# Designing a nanobody against a heme NO-binding domain

The target is a heme NO-binding domain-containing protein from Myxococcota.

Target sequence: MLGVVFTELVEMIEGELPAGEAEAVIQPGSLSRGGAYTALGRYPAEELVGIVQRLAAHSGQPLEHWLRAFGAHLLPRFMERWPALFEGVESAFDLLEGLEDRVHATVRRLYPQAELPRFEVRRDGDRELVLVYRSERAMADLARGLLEAAVAHWGEPMEIGEEDLSGGARTEVRFTLRSRSP

Starting nanobody, numbered sequentially along the chain: QVQLVESGGGLVQAGGSLKVSCAASGRTLEYFALAWFRQAPGKEREFVSGITPFGRTYYADSVKGRFTISRDNTKNTVSLQMDSLKPEDTAVYYCAAKLGHPRNIDSEKEWNYWGQGTQVTVSS

In silico complex, binder last:
């Protein structure tokens, strides 16, 4: 998983919690780098989920809540960090449809060893977009947060539906974005 | 696009209390950081209070202990309870929102969405 995701999570947690509590959530010992992350580094997705699980336990909110909140946090940070990736994007649908060609290709060029999620995207004009997300863990909630951020940023009234295609495991999730605008 | 609408402003005597509220139209504020800024005539807009998606609260020194920010994700609102009001609290109060956690909560440019403002006037 891309190191910038970890540095953003650490920054978010350090902004929310007192230093001693933040350290306990971030650094449980035996991490791949002793809990120090760099934006250019690469780290196991299990470490990210572990940090968010400890955050959930600390706050009394479920893991899904924090994954969605973090996903919603990430999009404006990515737009700030890589504004060129978002030039000419005029809607959430434009962003999502261009994920593989524009975003993932650019990230792989800048970070050749990046492990990126896979998406299957189908668009029906401006009315509906269907995105199938595949993940080994509860990363579908992170993707949901990113989708909510995209919808909020471009300001279209939309509904985001989701269906677990993996029988409760949430390893394959279909998102359906439907415009409520005429 | 998030549209924010403030309410609850008005005239109050010094030492009194007032509650201003801000509601988002058609969107959940659940993953938003929320803030109140204010602008007195002839002055720059200044930070008053903020609340993160996690519920951590921040206050300008001038209002700390007198003002309380809160959010209600069920009603899709953020509120500012203002107690022990002083004439220097007279201003237009603006609601602001940002998706995710702001890097510098008291910086005006961190905030992407703004309401129209509501007037609070504290008479001596």
């Amino acid at each position: 998983m891309l190191g910038v995701v970890f540095t953003e999570l650490v920054e978010m947690i350090e902004g929310e919690l007192p230093a001693g509590e933040a350290e306990a959530v971030i650094q449980p010992g035996s991490l791949s780098r002793g809990g120090a992350y760099t934006a250019l580094g690469r780290y196991p997705a299990e470490e990210l989920v572990g940090i968010v699980q400890r955050l959930a336990a600390h706050s009394g909110q479920p893991l899904e809540h924090w994954l969605r909140a973090f996903g919603a946090h990430l999009l404006p940070r990515f737009m700030e960090r890589w504004p060129a990736l978002f030039e000419g994007v005029e809607s959430a649908f434009d962003l999502l449809e261009g994920l593989e060609d524009r975003v993932h290709a650019t990230v792989r060029r800048l970070y050749p060893q990046a492990e990126l999620p896979r998406f299957e995207v189908r668009r029906d004009g401006d009315r509906e977009l269907v995105l199938v997300y595949r993940s080994e863990r509860a990363m579908a909630d992170l993707a949901r947060g990113l989708l909510e951020a995209a919808v909020a940023h471009w300001g279209e009234p939309m509904e985001i539906g989701e269906e677990d295609l993996s029988g409760g495991a949430r390893t394959e999730v279909r998102f359906t974005l439907r415009s409520r605008s005429p | 696009q998030v549209q924010l609408v403030e309410s609850g402003g008005g005239l109050v005597q010094a030492g009194g209390s007032l509650k201003v509220s801000c509601a988002a139209s058609g969107r959940t504020l659940e993953y938003f950081a929320l803030a109140w800024f204010r602008q007195a005539p002839g002055k720059e807009r200044e930070f008053v209070s903020g609340i993160t998606p996690f519920g951590r609260t921040y206050y300008a020194d001038s209002v700390k202990g007198r003002f309380t920010i809160s959010r209600d994700n069920t009603k899709n609102t953020v509120s500012l309870q203002m107690d022990s009001l002083k004439p220097e609290d007279t201003a237009v109060y603006y609601c602001a929102a940002k998706l995710g956690h702001p890097r510098n909560i008291d910086s005006e440019k961190e905030w992407n969405y703004w309401g129209q403002g509501t007037q609070v006037t504290v008479s001596s």

None of these binders has been made or tested, and all structures and binding effects are computed predictions.

## CDR2 and CDR3 near the target's E16

The binder's P53, in CDR2, has no steady target contact, and P102, in CDR3, only grazes the target's R77. Do P53Y and P102S together disrupt association?

Yes, the prediction is far worse, with no reliable bound pose, and the starting design remains the parent. Proline restricts the backbone, so replacing two may unsettle the loops, though neither mutation can be singled out.

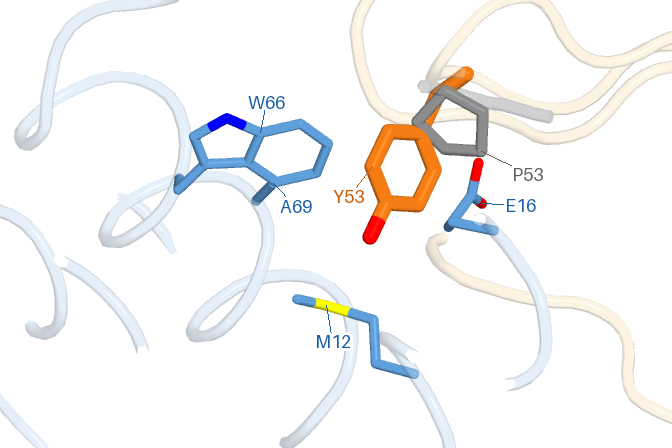
P53Y near the target's M12, E16, W66 and A69, with the old side chain gray, the new one orange and target residues blue. In every panel, a dashed line is a polar contact in that particular model; some don't hold up in repeat predictions, and the text doesn't count them.

In CDR3, H101 packs on the target's G15 and E16, hydrogen-bonds to E16, and makes backbone hydrogen bonds with H73 and R77. What does H101S, paired with P102S, do to binding?

It enhances predicted binding, and this design becomes the parent. S101 keeps the bonds to the target's E16 and H73 and adds packing on M12, while S102 hydrogen-bonds to E11. Small hydroxyl side chains plausibly fit well between these acidic groups, but the two mutations share the credit.

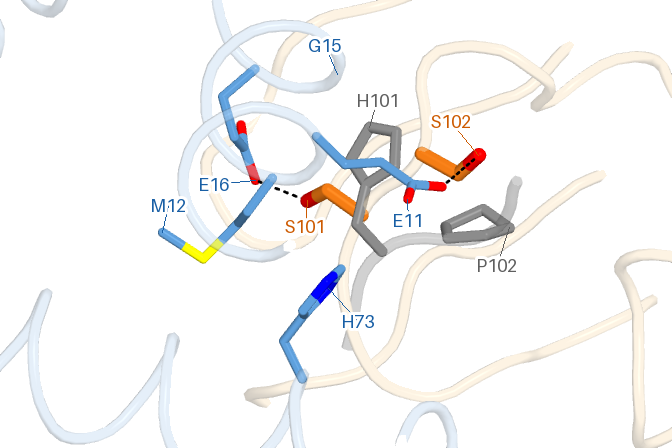
H101S and P102S with the target's E11, M12, G15, E16 and H73.

T52, in CDR2, packs on and hydrogen-bonds to the target's E16, while K98, in CDR3, makes no lasting contact. Is the T52S, K98R design worth synthesizing for tighter binding?

No, it is predicted to bind far worse, and its placement is uncertain. Serine keeps the hydroxyl but lacks threonine's methyl group, which may support the packing on E16. K98R could also contribute.

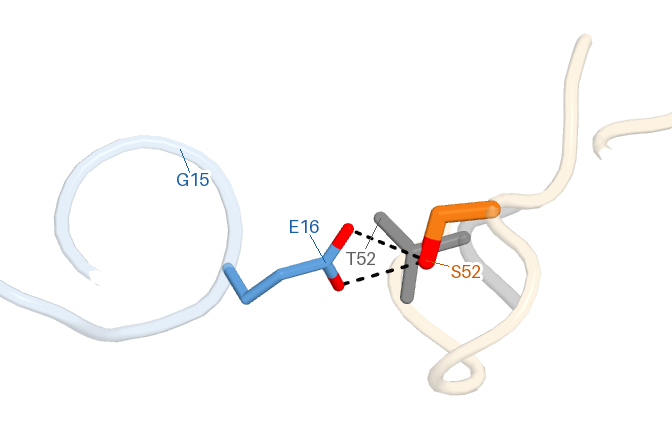
T52S beside the target's G15 and E16.

## CDR3 and CDR1 along the target's helices

The binder's L99, in CDR3, rests on the target's P76 and A149. What is the net effect of combining L99V with K98R, at its noncontacting neighbor?

The model gives a net loss. V99 packs on the target's P76, R77 and E80, and R98 forms a salt bridge with E11 but sits near the positive R77. The binder's F54 also leaves the target's Q61 and H65. Repulsion and lost packing may outweigh the salt bridge.

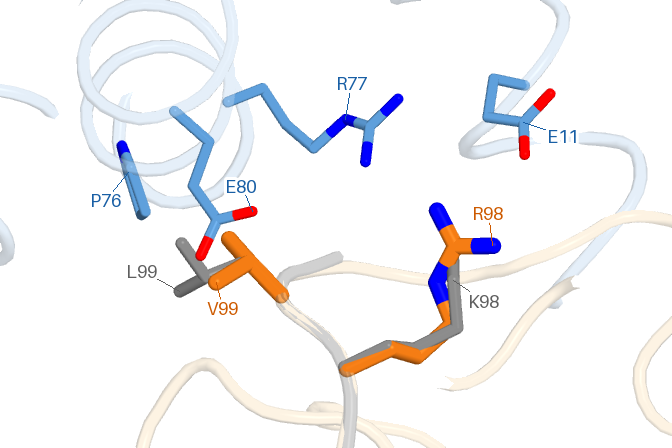
L99V and K98R with the target's E11, P76, R77 and E80, the old binder overlaid on the new pose.

Y31, in CDR1, lies against the target's H65, R68, A69 and A72. Does Y31F, together with K98R, hurt or help?

It is predicted to hurt. F31 keeps all four partners, but R98 approaches the target's R77 with no compensating salt bridge, and the binder's S102 loses its bond to E11. These polar changes seem likelier causes than the missing tyrosine hydroxyl.

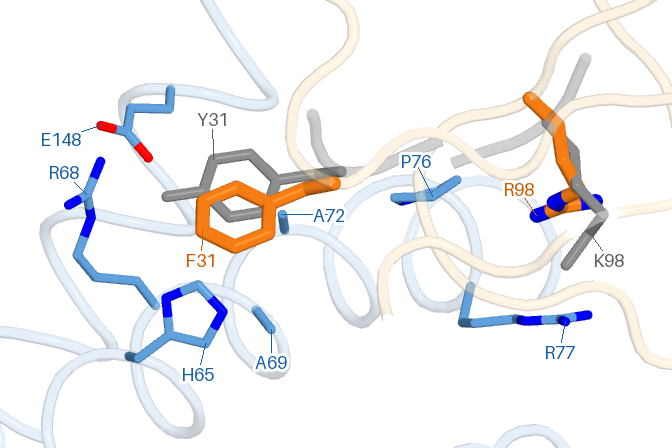
Y31F and K98R with the target's H65, R68, A69, A72, P76, R77 and E148.

The binder's T52 bonds to the target's E16, P53 brushes that same glutamate, and K98 is not engaged. Do T52S, P53Y and K98R raise, lower or preserve binding?

They lower predicted binding sharply, leaving no dependable pose. T52S with K98R already fares this way, so we learn only that adding tyrosine does not rescue the pair.

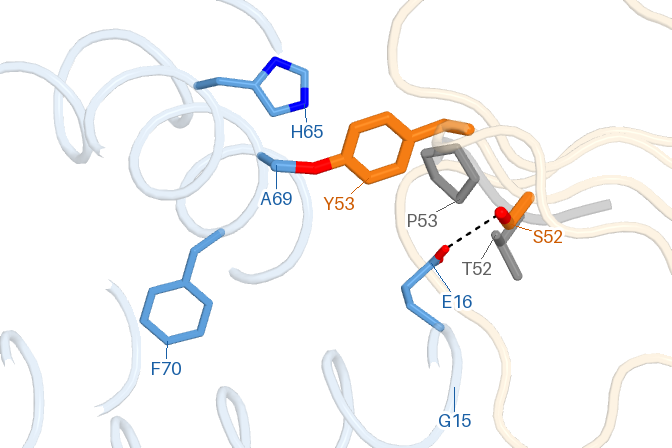
P53Y and T52S near the target's G15, E16, H65, A69 and F70.

Like K98, the CDR3 residue K109 has no steady partner, whereas L99 touches the target's P76 and A149. Does combining K98R, L99V and K109S disrupt association?

Yes, severely, according to the model. V99 packs only on the target's P76, R98 lies near R77 without a salt bridge, and the binder's F54 loses its backbone bond to E16. Adding K109S deepens the loss seen with the other two mutations, presumably indirectly, since S109 makes no contact.

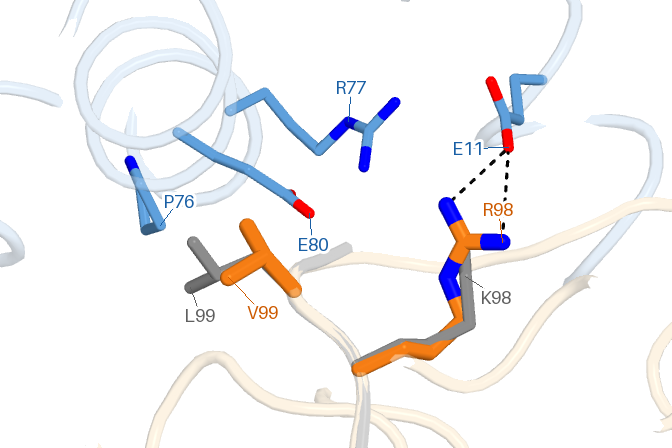
L99V and K98R with the target's E11, P76, R77 and E80, the old binder superimposed on the new pose.

## The nonpolar contacts of the three loops

F54, in CDR2, covers the target's E16, Q61, H65, W66 and A69 and makes a backbone hydrogen bond with E16. The binder's T52 also holds E16, and Y31 lies along the helix carrying A69. What do Y31F, T52S and F54L do to binding?

They greatly impair predicted binding, and no convincing complex emerges. Each trims a contacting side chain, so the combined loss of support may be too much.

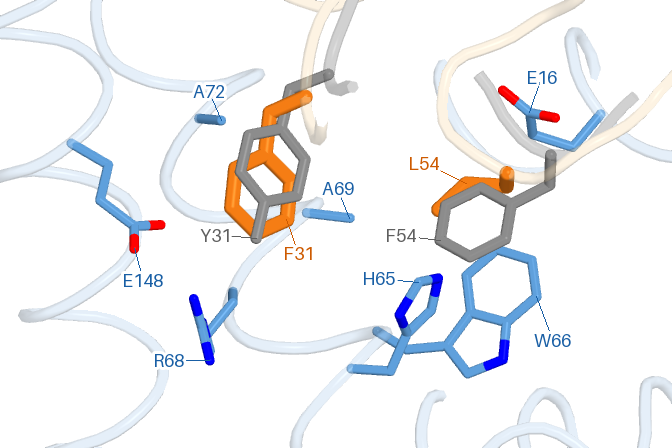
F54L and Y31F near the target's E16, H65, W66, R68, A69, A72 and E148.

Next to the broadly packed F54, the binder's P53 hardly reaches the target's E16. Is a design with P53Y and F54L worth making?

No, it is expected to bind worse. Y53 packs on the target's A69, but L54 retains only packing on E16 and W66, and the binder's S102 lets go of E11. The tyrosine apparently does not make up for these losses.

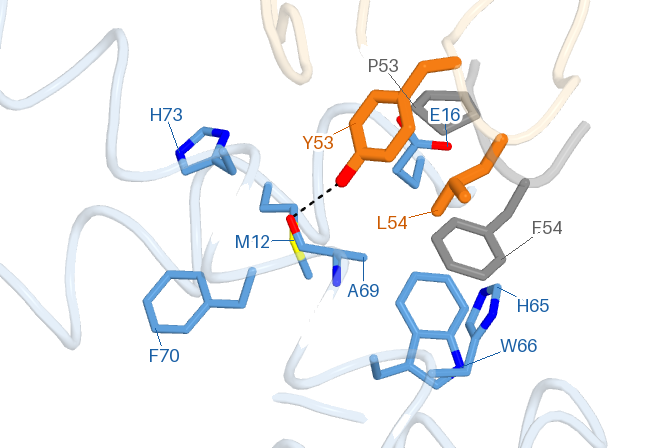
F54L and P53Y with the target's M12, E16, H65, W66, A69, F70 and H73.

The binder's Y31 and F54 both touch the target's H65 and A69, among other residues, while L99 touches P76 and A149. What is the net effect of Y31F, F54L and L99V?

The prediction is a net gain, making this the new parent. The binder shifts, and F31 now packs on the target's A72, E148, A149 and A152. L54 keeps the backbone bond to E16 and packs on E16, W66 and A69, while V99 meets P76, R77 and E80. The binder's R27 and T28 gain hydrogen bonds to the target's H153 and the A152 backbone, respectively, though S102 loses its bond to E11.

Phenylalanine plausibly suits this alanine-rich patch because it has no hydroxyl to bury. All three mutations appear in earlier losing designs, so the benefit seems to depend on the combination and its new pose.

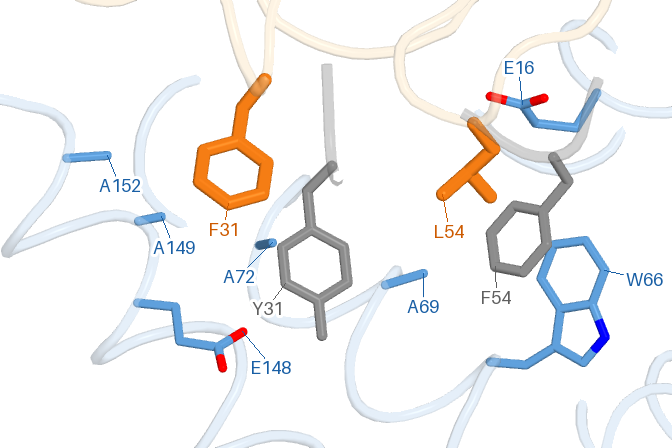
F54L and Y31F with the target's E16, W66, A69, A72, E148, A149 and A152.

In CDR1, R27 now bonds to and packs on the target's H153, and F31 occupies the alanine patch. G100, in CDR3, skims the target's H73. Do R27H, F31W and G100N hurt or help?

They hurt predicted binding badly, and the model finds no trustworthy pose. Histidine has less reach than arginine, tryptophan may crowd the patch, and asparagine adds bulk where glycine had none. Any of these could be responsible.

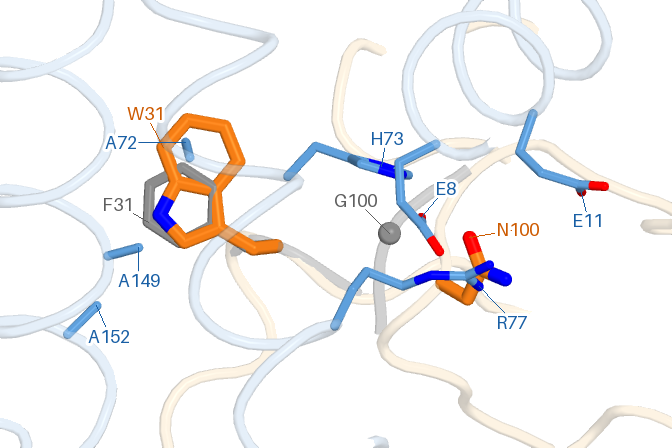
F31W and G100N overlaid on the parent's pose, with the target's E8, E11, A72, H73, R77, A149 and A152.

R56, in CDR2, hydrogen-bonds to the target's backbone at G15 and L17 and packs on E16, L17 and P18. The binder's L54 reaches W66 and A69, and N112, in CDR3, grazes E80. Do L54V, R56K and N112Y raise, lower or preserve binding?

They lower it greatly in the prediction, with no settled pose. Valine may be too short, and lysine lacks the forked group that lets arginine bridge backbone carbonyls. N112Y's share is unknown.

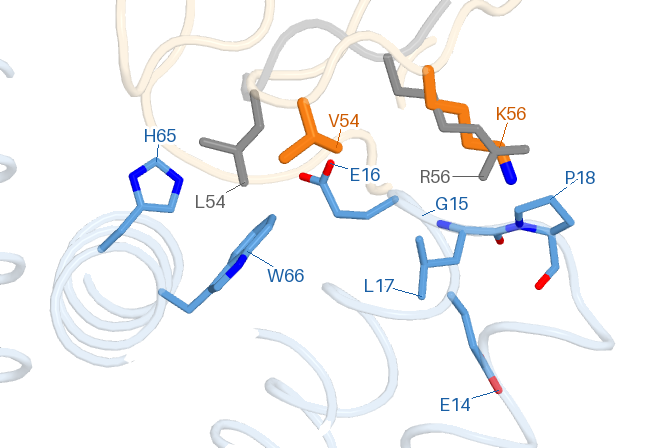
R56K and L54V near the target's E14, G15, E16, L17, P18, H65 and W66.

## The charged residues of CDR3

In this parent, the binder's K98 sits near the like-charged R77 of the target, and K109 still has no steady contact. Do K98R and K109S disrupt association?

No, they are predicted to promote it, and both are carried forward. The contacts do not explain why: R98 stays near R77, S109 has no partner, and the binder's E110 approaches the target's similarly negative E11. These mutations fared very poorly with L99V before Y31F and F54L were present, so their effect appears to depend on the background.

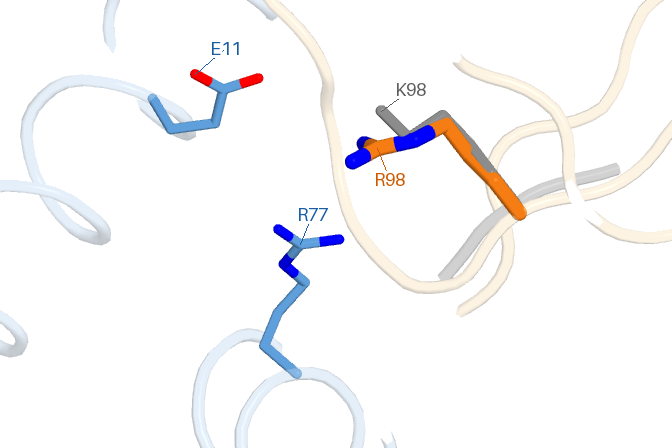
K98R with the target's E11 and R77.

## The CDR2 turn and surrounding loops

The binder's T52 still packs on and bonds to the target's E16, with P53 barely in reach of it. What do T52S and P53Y do to binding here?

They impair predicted binding. S52 keeps the hydrogen bond but loses the packing, while Y53 packs on the target's A69 and bonds to its backbone. Farther away, the binder's T28 and Y113 lose their bonds to A152 and E80, suggesting that this local change disturbs the wider fit.

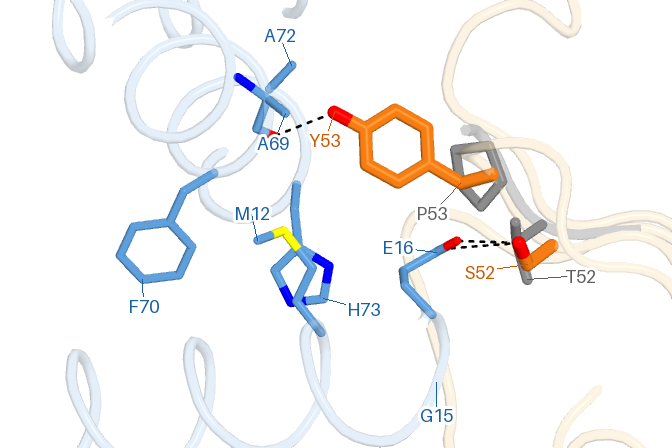
P53Y and T52S with the target's M12, G15, E16, A69, F70, A72 and H73.

L29, in CDR1, has no regular target contact, and P53 only brushes the target's E16. Is L29I with P53Y worth synthesizing?

No, the model expects weaker binding. I29 makes no contact either. Y53 bonds to the target's A69 backbone and packs on H73, but the binder's L54 loses its backbone bond to E16, perhaps because replacing proline alters the turn.

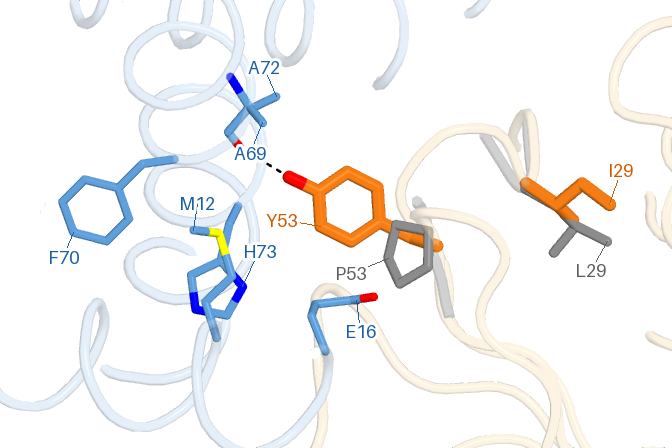
P53Y and L29I with the target's M12, E16, A69, F70, A72 and H73.

D106, in CDR3, likewise lacks a steady partner. What is the net effect of D106E combined with P53Y, at the lightly touching proline?

A net loss is predicted. E106 stays unengaged, and Y53 again meets the target's A69 and H73. The binder's S101 regains a backbone bond with H73, but T28, L54 and Y113 each lose a hydrogen bond, which probably costs more.

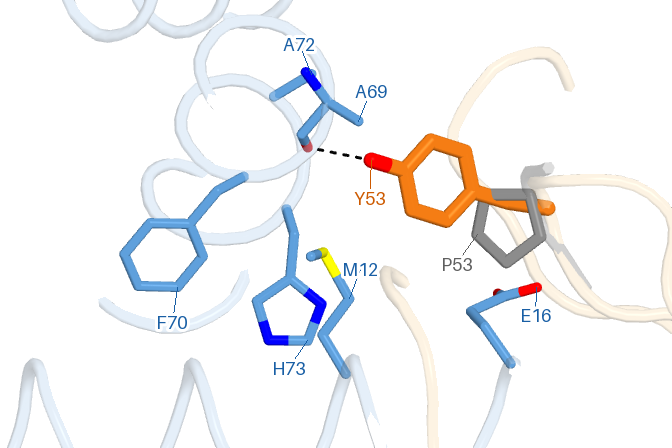
P53Y with the target's M12, E16, A69, F70, A72 and H73.

E30, in CDR1, makes glancing contact with the target's A152, while T52 donates its hydrogen bond to E16. Do E30D and T52I hurt or help?

They hurt predicted binding heavily, and the pose becomes unreliable. Isoleucine is branched like threonine but offers the glutamate no hydroxyl. That is the likelier cause, although E30D is not tested separately.

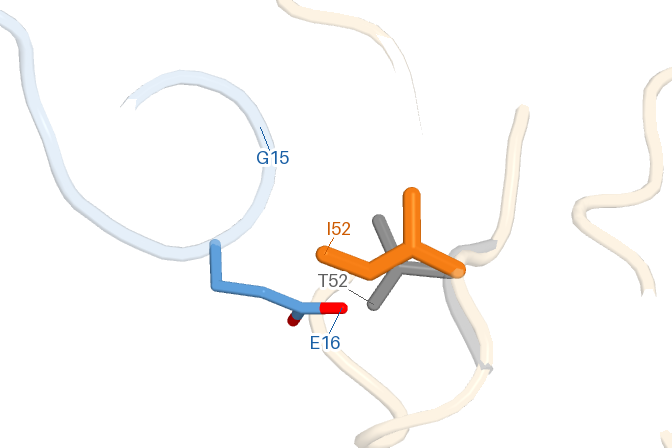
T52I overlaid on the parent's pose, beside the target's G15 and E16.

The binder's E30 and P53 touch the target only lightly, at A152 and E16 respectively. Do E30S and P53Y raise, lower or preserve binding?

They lower predicted binding. S30 has no steady contact, and Y53 engages the target's A69 and H73 while the binder's L54 again loses its bond to E16. The same trade with three different companion mutations points to P53Y as the likely cause.

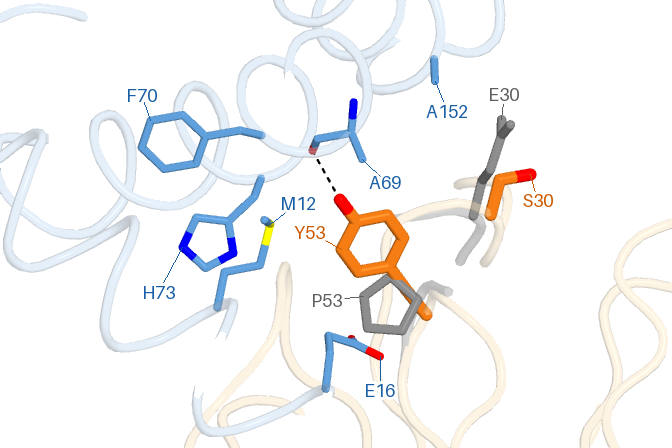
P53Y and E30S with the target's M12, E16, A69, F70, H73 and A152.

## The whole interface

The best design carries Y31F, F54L, K98R, L99V, H101S, P102S and K109S. It is predicted to bind far better than the starting nanobody, with a confidently modelled interface.

Final sequence: QVQLVESGGGLVQAGGSLKVSCAASGRTLEFFALAWFRQAPGKEREFVSGITPLGRTYYADSVKGRFTISRDNTKNTVSLQMDSLKPEDTAVYYCAARVGSSRNIDSESEWNYWGQGTQVTVSS

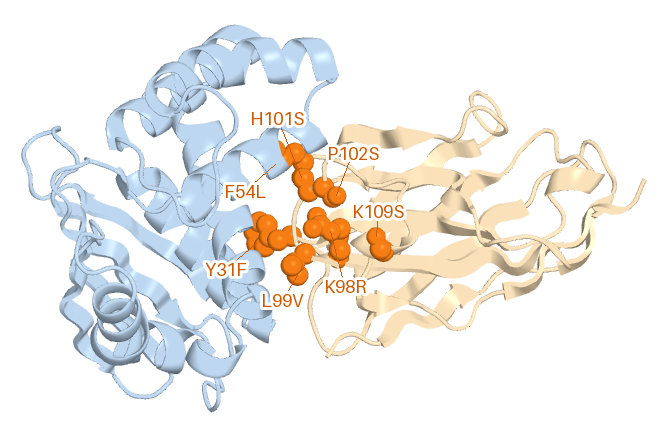
The final complex, with the target pale blue, the binder pale orange and the side chains that differ from the start as orange spheres.

The predictions favor a binder that surrounds the target's E16, with hydroxyls from T52 and S101 and a backbone bond from L54. The binder's R56 and Y58 hold the adjoining target backbone at L17 and G15, and R103 forms a salt bridge with E14.

They also favor moderately sized nonpolar side chains along the target's helices, adopted as a set: F31 against A72, A149 and A152, L54 against W66 and A69, and V99 against P76, R77 and E80. Hydrogen bonds from the binder's R27, T28 and Y113 to the target's H153, A152 and E80 complete this face. The R98 and S109 pair is favored only once that nonpolar set is in place.

The models argue against replacing the binder's T52 with serine or isoleucine, or P53 with tyrosine, since every design that does so falls behind its parent. With less certainty, they also disfavor enlarging F31 or G100, shortening R27 or L54, and swapping R56 for lysine.